# A Minibinder at the Surface of a DUF1801 Protein

The surface covered by the binder ran across several strands of the target, over the neighbouring loops and out to a helix near the end of the chain. It combined aromatic side chains with polar and positively charged patches. The target was a DUF1801 domain-containing protein from Phenylobacterium, and the binder was a three-helix protein of 64 residues.

Target sequence: MVQSQAATVDIYLSEASSARAPQLARLRDLARRVLSDHEERMLWGRPTYIRAGRTAFGFAEQKQYVSLYFDAAEILDRHAETLARVRRSKGCLRFRKSVPIDWDVIEQLLRELRDVKPTAEAPELPREGFVTRSKGDRRGPRRL

Starting binder sequence: ETEIQKEIKRQLSGKELNFMGMIRIKDALASGGLSKEEVESVERFLQRLFQEYVEREEEEWEEE

The predicted pose of the binder on its target:
């Protein structure tokens, strides 16, 4: 599947598959409402929501699923039981065609994401693990 | 491929990639003294690596 070249989220949604267009439109509407203090833009072929230089949320249609990306991965961990039937990895939810999206849950996750305070962030950029970590790390959450 | 790109590829080999983590790497490298052209080149490289990862993951994904 080729990554989208859409310049705006409006164009991105106009190019969505007919099967997923309603879900993506609803997701965009929800993100715009809850993250109204964020700027909507396209980043790496994906709709994203940015506040104060922090890319907080994004989503994408993939061939087999819709991906939702959350900057504060711990939010997803706090909702692990509710998300038990959704494929989850660090900061990412993936919804297959066969898994209904629970919109109340998504709204709650977005509200918690909106309320993350930037002043609690570490000033350190994330590149340290990148430079010094050459080994595979498979001791994370249970692999499915 | 530049030396930076080779090292990035080596560091990420075999790992699950995370979109937000990749964006944070891009932003960190942008602040690290590289020229504008080098930053743009590294960003395109990271974007390609992530897209390739997503495509491979989708091929391994089983539908029920």
């Amino acid at each position: 599947m080729v990554q989208s070249q859409a310049a705006t989220v409006d164009i991105y949604l106009s190019e969505a598959s007919s099967a997923r267009a309603p879900q993506l439109a609803r997701l965009r509407d929800l993100a715009r409402r809850v993250l109204s203090d964020h700027e909507e833009r396209m980043l790496w072929g994906r709709p994203t929501y940015i506040r104060a230089g922090r890319t907080a949320f994004g989503f994408a249609e993939q061939k087999q699923y819709v991906s939702l990306y959350f900057d504060a991965a711990e939010i997803l961990d706090r909702h692990a039981e509710t998300l038990a039937r959704v494929r989850r990895s660090k900061g990412c939810l993936r919804f297959r065609k066969s898994v209904p999206i629970d919109w109340d849950v998504i709204e709650q996750l977005l509200r918690e994401l909106r309320d993350v305070k930037p002043t609690a962030e570490a000033p350190e950029l994330p590149r340290e693990g990148f430079v010094t970590r050459s080994k595979g790390d498979r001791r994370g959450p249970r692999r499915l | 491929e530049t030396e930076i790109q080779k090292e990035i590829k080596r560091q990420l080999s075999g790992k699950e990639l995370n979109f937000m983590g990749m964006i944070r790497i891009k932003d960190a490298l942008a602040s690290g003294g590289l020229s504008k052209e080098e930053v743009e080149s590294v960003e395109r490289f990271l974007q390609r690596l992530f897209q390739e990862y997503v495509e491979r993951e989708e091929e391994e994904w089983e539908e029920e």

Binder helix 1 lay against the target's F130, and helix 2 covered the target's strands around F57 and Y69. Helices 2 and 3 both met the target's W44, and helix 3 continued past the target's Q62 to Y65 loop.

All structures and outcomes here came from computation, with nothing measured in the laboratory. Each design made swaps in the best design so far, initially the starting binder, and swaps were carried forward only if the design came out ahead.

## The strand surface and the loop beside helix 3

The first design was M20->Y/E58->D. The binder's M20 had rested on the target's T55, F57, Y69, F70 and D71. Binder E58 had lain along the target's Q62, K63 and Y65, with a hydrogen bond to the K63 backbone. The pair came out behind in the prediction. The binder shifted, Y20 kept only target D71, and D58 lost the hydrogen bond. Tyrosine may have been too bulky and aspartate too short, though their effects could not be separated.

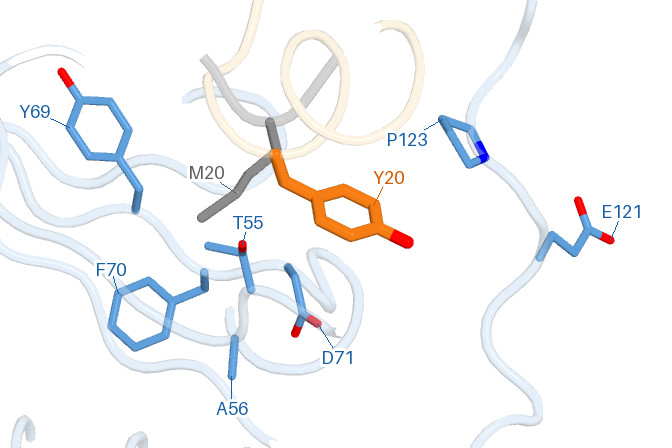
M20->Y near the target's T55, Y69, F70 and D71, with the old side chain gray, the new one orange and target residues blue. Only one of the repeated predictions is pictured each time, with dashes for its possible hydrogen bonds; only those that persist from model to model count as bonds in the text.

Q51->H/E58->T changed the same glutamate along with binder Q51, which had touched the target's Q3. The prediction put this design far behind. H51 gained a hydrogen bond to target Q3, but T58 touched only target K63 and no longer bonded to its backbone. Threonine probably lacked the reach to span the loop.

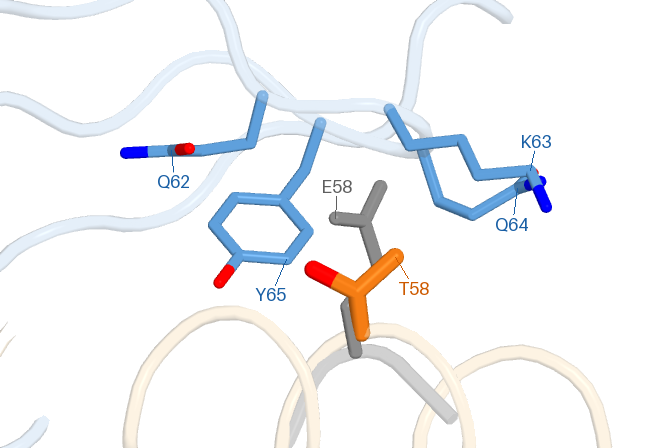
E58->T beside the target's Q62, K63, Q64 and Y65.

In E58->T/E64->W, the threonine swap was paired with one at the binder's last residue, which had only grazed the target's R96. This too came out far behind. In a shifted pose, T58 hardly reached the target's loop, and W64 made no more contact than its predecessor. The shared threonine was the likeliest cause of both large setbacks, although it was never tested alone.

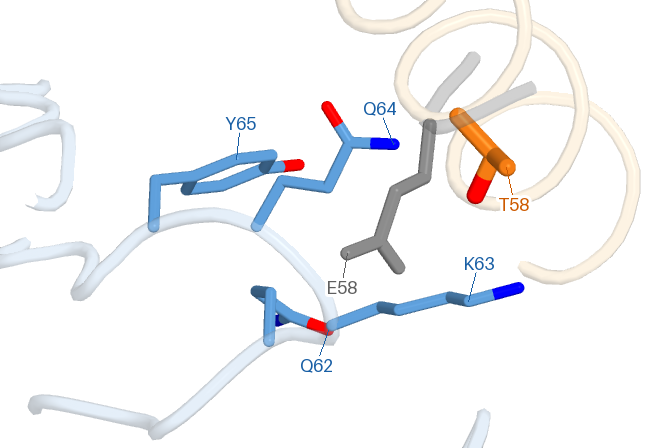
E58->T and the target's loop from Q62 to Y65.

## Around the target's W44 and along the rim

I23->L/V54->A altered two hydrophobic binder residues: I23 had met the target's L43 and W44, and V54 the target's Q62. The design fell behind in the prediction. L23 kept its partners and added target T55, while A54 lost Q62. Binder R24 also came close to the target's R54, so either lost packing or repulsion between positive charges could have contributed.

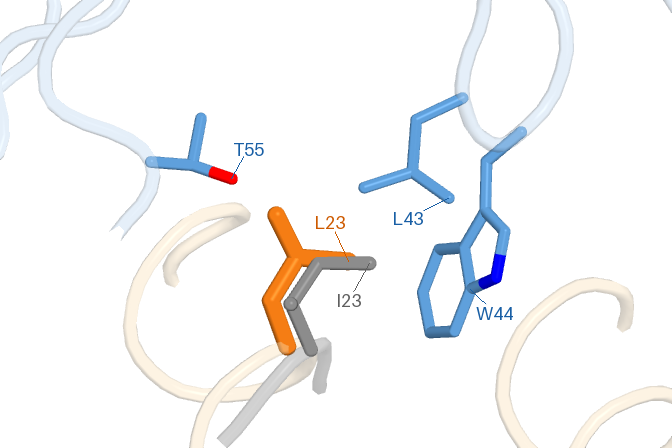
I23->L next to the target's L43, W44 and T55.

Next came Q47->R/E57->N. Binder Q47 had touched the target's Q3 and W44, while E57 had formed a hydrogen bond with target Y65 and a salt bridge with target R94. The result was about level with the best design so far, and the swaps were not kept. R47 added a hydrogen bond to target Q3, whereas N57 made no lasting contact. A gain may have offset a loss, or both swaps may have mattered little.

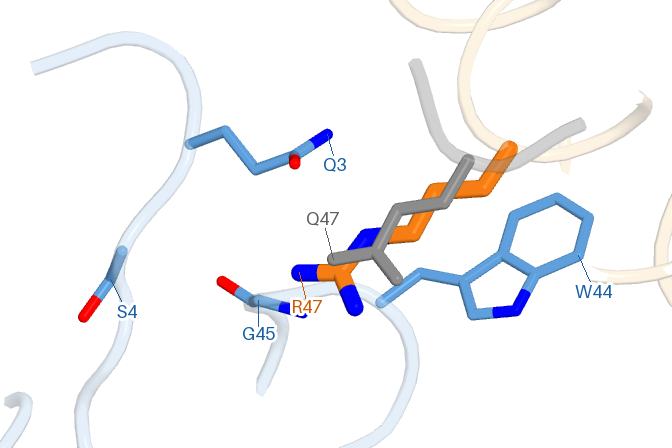
Q47->R among the target's Q3, S4, W44 and G45.

L12->R/E64->Q replaced a leucine that had leaned on the target's F130, together with the terminal glutamate near target R96. It came out behind. The binder moved, and Q64 formed a hydrogen bond to target R87, but R12 found no stable partner. A bond at the end of the chain probably could not repay the loss of hydrophobic contact with an aromatic ring.

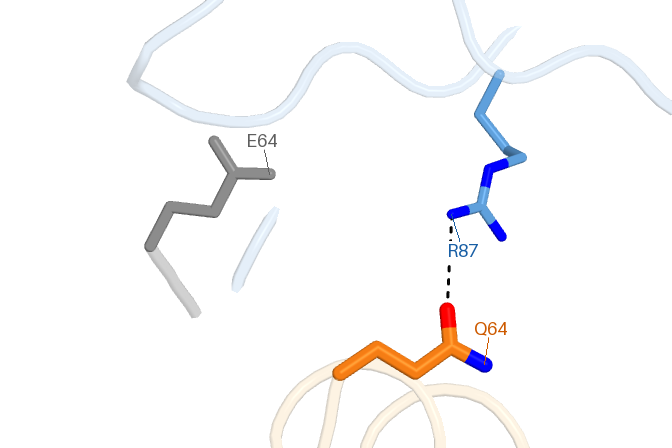
E64->Q near the target's R87, with the old binder overlaid on the new pose.

Both swaps in M20->H/A28->N lay in helix 2, where M20 had covered the target's strands and A28 had touched target L125. This design finished far behind in the prediction. H20 bonded to the backbone of target D71 but left T55, F57 and Y69, and N28 lost L125. As the binder shifted, its F19 also lost the target's W44, R46 and T48. The more polar side chains seemed to have unseated the helix.

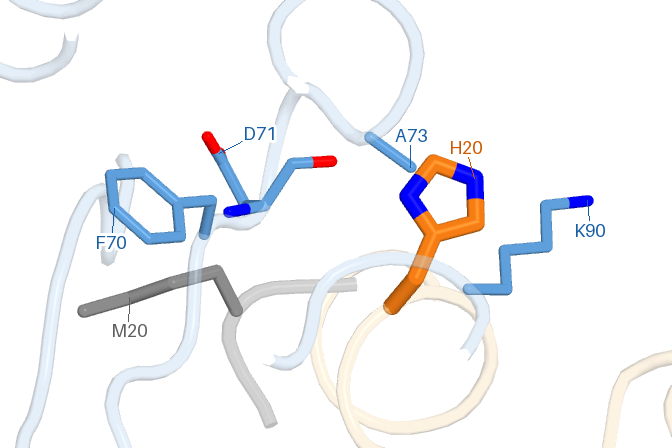
M20->H near the target's F70, D71, A73 and K90, with the old binder overlaid on the new pose.

Q47->V/E55->L made helix 3 more hydrophobic. Q47 had contacted the target's Q3 and W44, and E55 had only brushed target M1. The prediction placed the design behind. V47 retained W44 but lost Q3, L55 had no steady partner, and binder M20 lost target F70. Valine may have been too short and nonpolar to serve both neighbours of position 47.

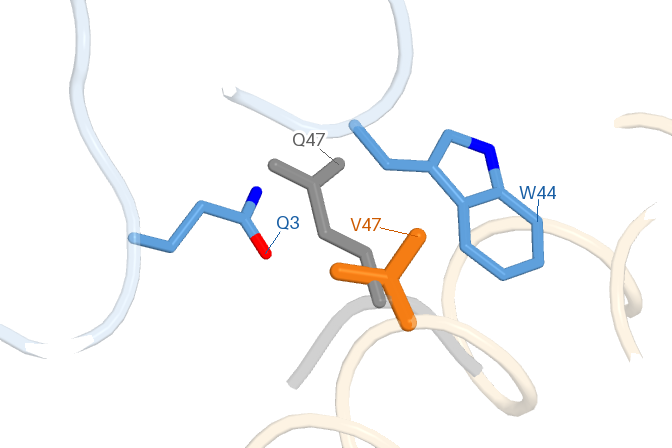
Q47->V beside the target's Q3 and W44.

## The aromatic patches and their polar neighbours

N18->H/F19->E changed the entrance to helix 2. N18 had hydrogen-bonded to the backbone of target K90, and F19 had nestled among the target's W44, R46, T48 and Y69. The design came out far behind. The binder could not be placed reliably, so there were no new contacts to read. Putting a carboxylate where an aromatic ring had sat was a plausible cause, though the histidine may have contributed.

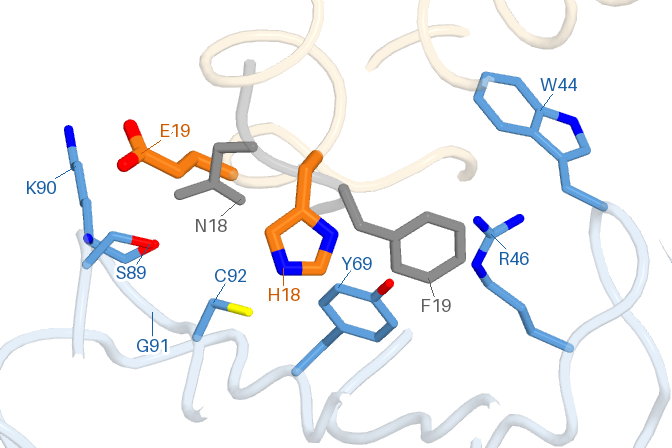
N18->H/F19->E overlaid on the earlier pose, near the target's W44, R46, Y69 and K90.

Q47->Y/E63->R again replaced the glutamine beside the target's Q3 and W44, along with a glutamate that had no regular contact. This pair trailed the best design so far. Like valine, Y47 kept W44 and lost Q3, while R63 remained unengaged. The pattern suggested that position 47 was better served by a flexible polar side chain.

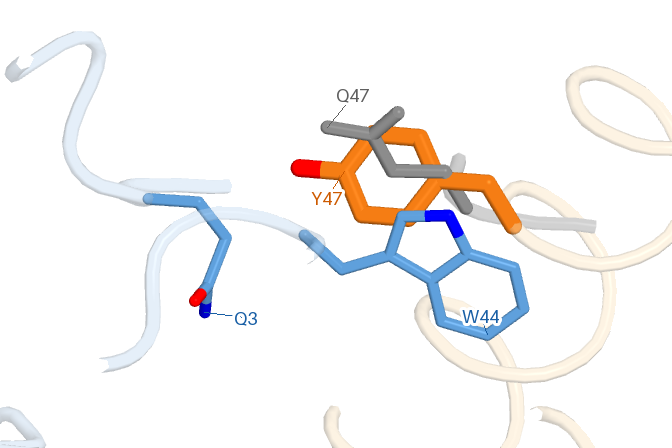
Q47->Y with the target's Q3 and W44.

In L12->Y/F50->H, the outgoing leucine had touched target F130 and the outgoing phenylalanine had lain against target R46. The design came out behind in the prediction. Y12 lost F130 and only skimmed target P123, while H50 hydrogen-bonded to R46. Both positions gave up nonpolar packing, which the new bond apparently did not replace.

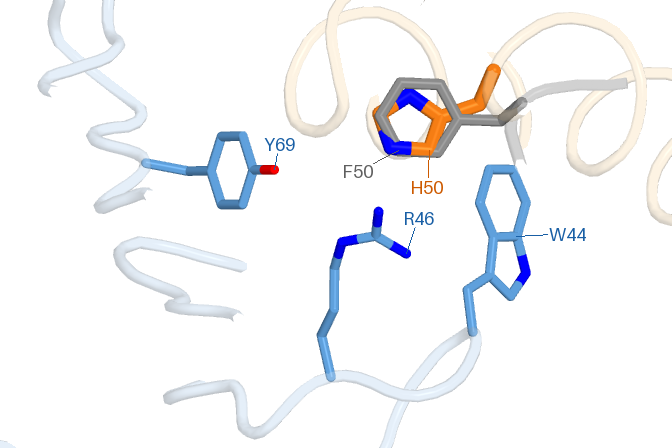
F50->H near the target's W44, R46 and Y69.

L12->I/F19->N combined another swap beside target F130 with replacement of the ring that had sat among the target's W44, R46, T48 and Y69. It ended far behind, and no trustworthy bound arrangement emerged. Both designs with a polar residue at binder position 19 had thus lost a defined pose. That pointed to the phenylalanine as an anchor, although each design carried a second swap.

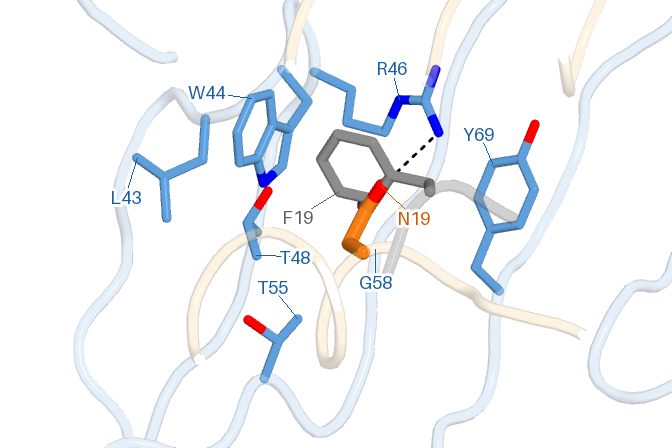
F19->N among the target's L43, W44, R46, T48 and Y69.

K15->E/K26->R replaced two binder lysines. K15, in a loop, had lacked a consistent partner, and K26 had rested against target W44. The prediction left this design far behind. R26 reached the target's L43 as well as W44, and E15 came just within reach of target K90. However, the binder moved and its E43 lost both packing and a hydrogen bond with W44. The larger arginine may have disturbed the fit around the tryptophan.

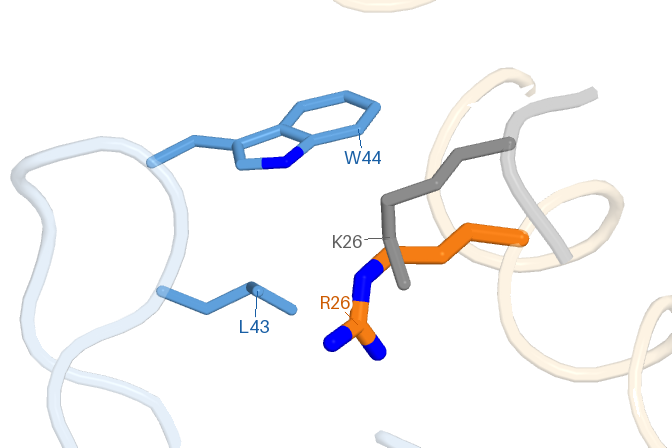
K26->R beside the target's L43 and W44.

I8->Q/E57->Y acted on widely separated contacts: I8 had touched target F130, and E57 had bonded to the target's Y65 and R94. The design came out far behind, with no dependable placement of the binder. Since the design with asparagine at 57 had stayed level, losing the glutamate seemed an incomplete explanation. Polarity at position 8 or bulk at 57 could have been responsible.

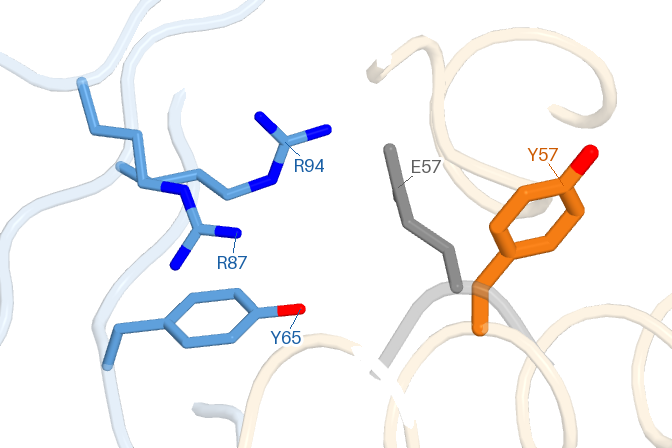
E57->Y near the target's Y65, R87 and R94.

Q11->H/M20->I changed a helix 1 glutamine that had touched target F130, and the methionine lying over the target's strands. This design came out ahead in the prediction and became the best design so far, with both swaps carried forward. I20 kept the target's T55, F57, Y69, F70 and D71. H11 hydrogen-bonded to the backbone of target E124 and met P126. In the shifted pose, binder R24 bonded to the backbone of target E121, and binder L29 reached target F130. Unlike tyrosine or histidine, isoleucine apparently preserved the aliphatic fit while new contacts formed nearby, though neither swap could be credited alone.

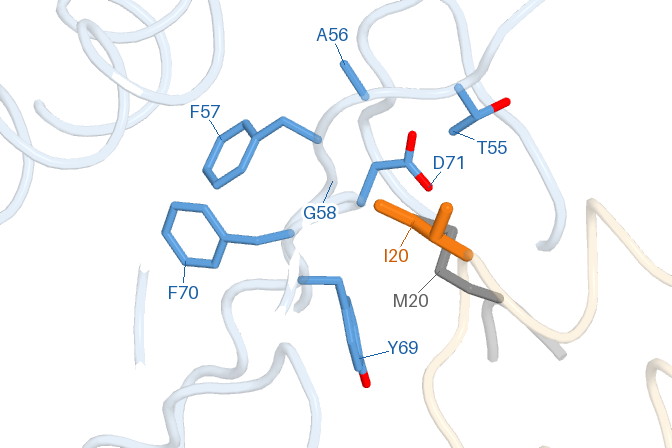
M20->I against the target's T55, F57, Y69, F70 and D71.

On that background came L17->F/E43->K. Binder L17 had made only glancing contact with target R94, while E43 had lain against target W44 and hydrogen-bonded to it. The design fell behind. F17 found no steady partner, and K43 scarcely met W44. Lysine cannot accept a hydrogen bond from the tryptophan's ring NH, which probably explained part of the loss.

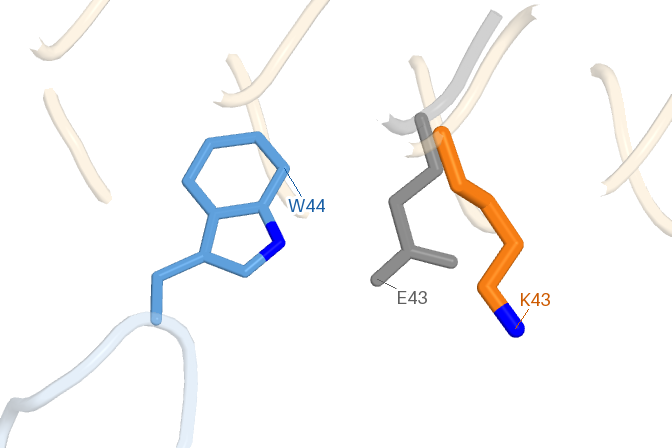
E43->K beside the target's W44.

Q47->R/Q51->E changed successive turns of helix 3. In the best design so far, Q47 had touched target W44 and Q51 target V2. The prediction put the pair ahead, and both swaps were kept. R47 stayed against W44 and hydrogen-bonded to its backbone. E51 formed a hydrogen bond with target Q3 and a salt bridge with target R46. These complementary polar contacts likely drove the gain, although the share of each swap remained unknown.

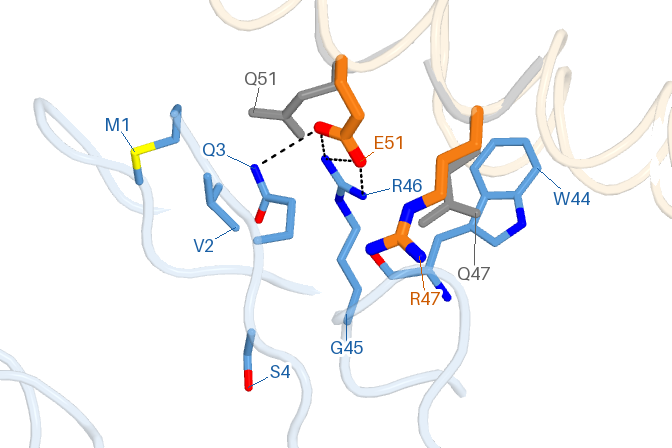
Q47->R/Q51->E near the target's V2, Q3, W44 and R46.

## The interface as a whole

The best design overall carried Q11->H/M20->I/Q47->R/Q51->E. It came out ahead of the starting binder, and its interface was predicted with confidence.

Final binder sequence: ETEIQKEIKRHLSGKELNFIGMIRIKDALASGGLSKEEVESVERFLRRLFEEYVEREEEEWEEE

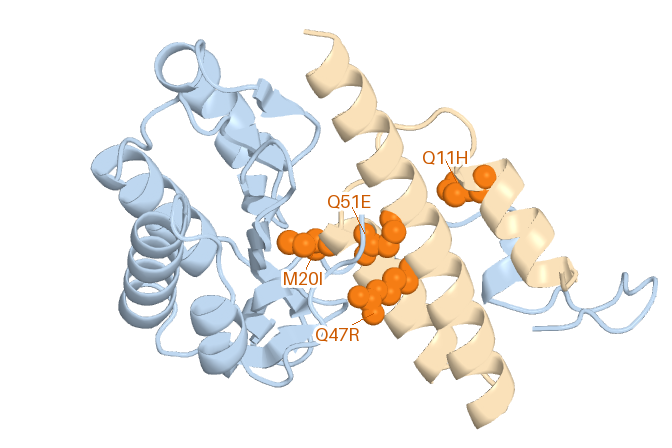
The final complex, with the target pale blue, the binder pale orange and side chains that differ from the start shown as orange spheres.

Because swaps always came in pairs, the preferences of single positions were inferences. At the centre, the predictions favored phenylalanine at binder position 19, among the target's W44, R46 and Y69, and isoleucine or methionine at 20, over the target's strands. Around the target's W44 and R46, they favored a binder with a hydrogen-bond-accepting glutamate at 43, phenylalanine at 50, and arginine at 47 paired with glutamate at 51.

Toward the edges, the predictions favored keeping the binder's aliphatic I8 and L12, placing histidine at 11 beside the target's E124 to P126, and retaining a glutamate at 58 long enough to reach the backbone of target K63. They disfavored polar replacements at binder position 19, tyrosine or histidine at 20, lysine at 43, valine or tyrosine at 47, and shorter side chains at 58. New hydrogen bonds accompanied a predicted gain only when the central packing and the contacts with the target's loops were also preserved.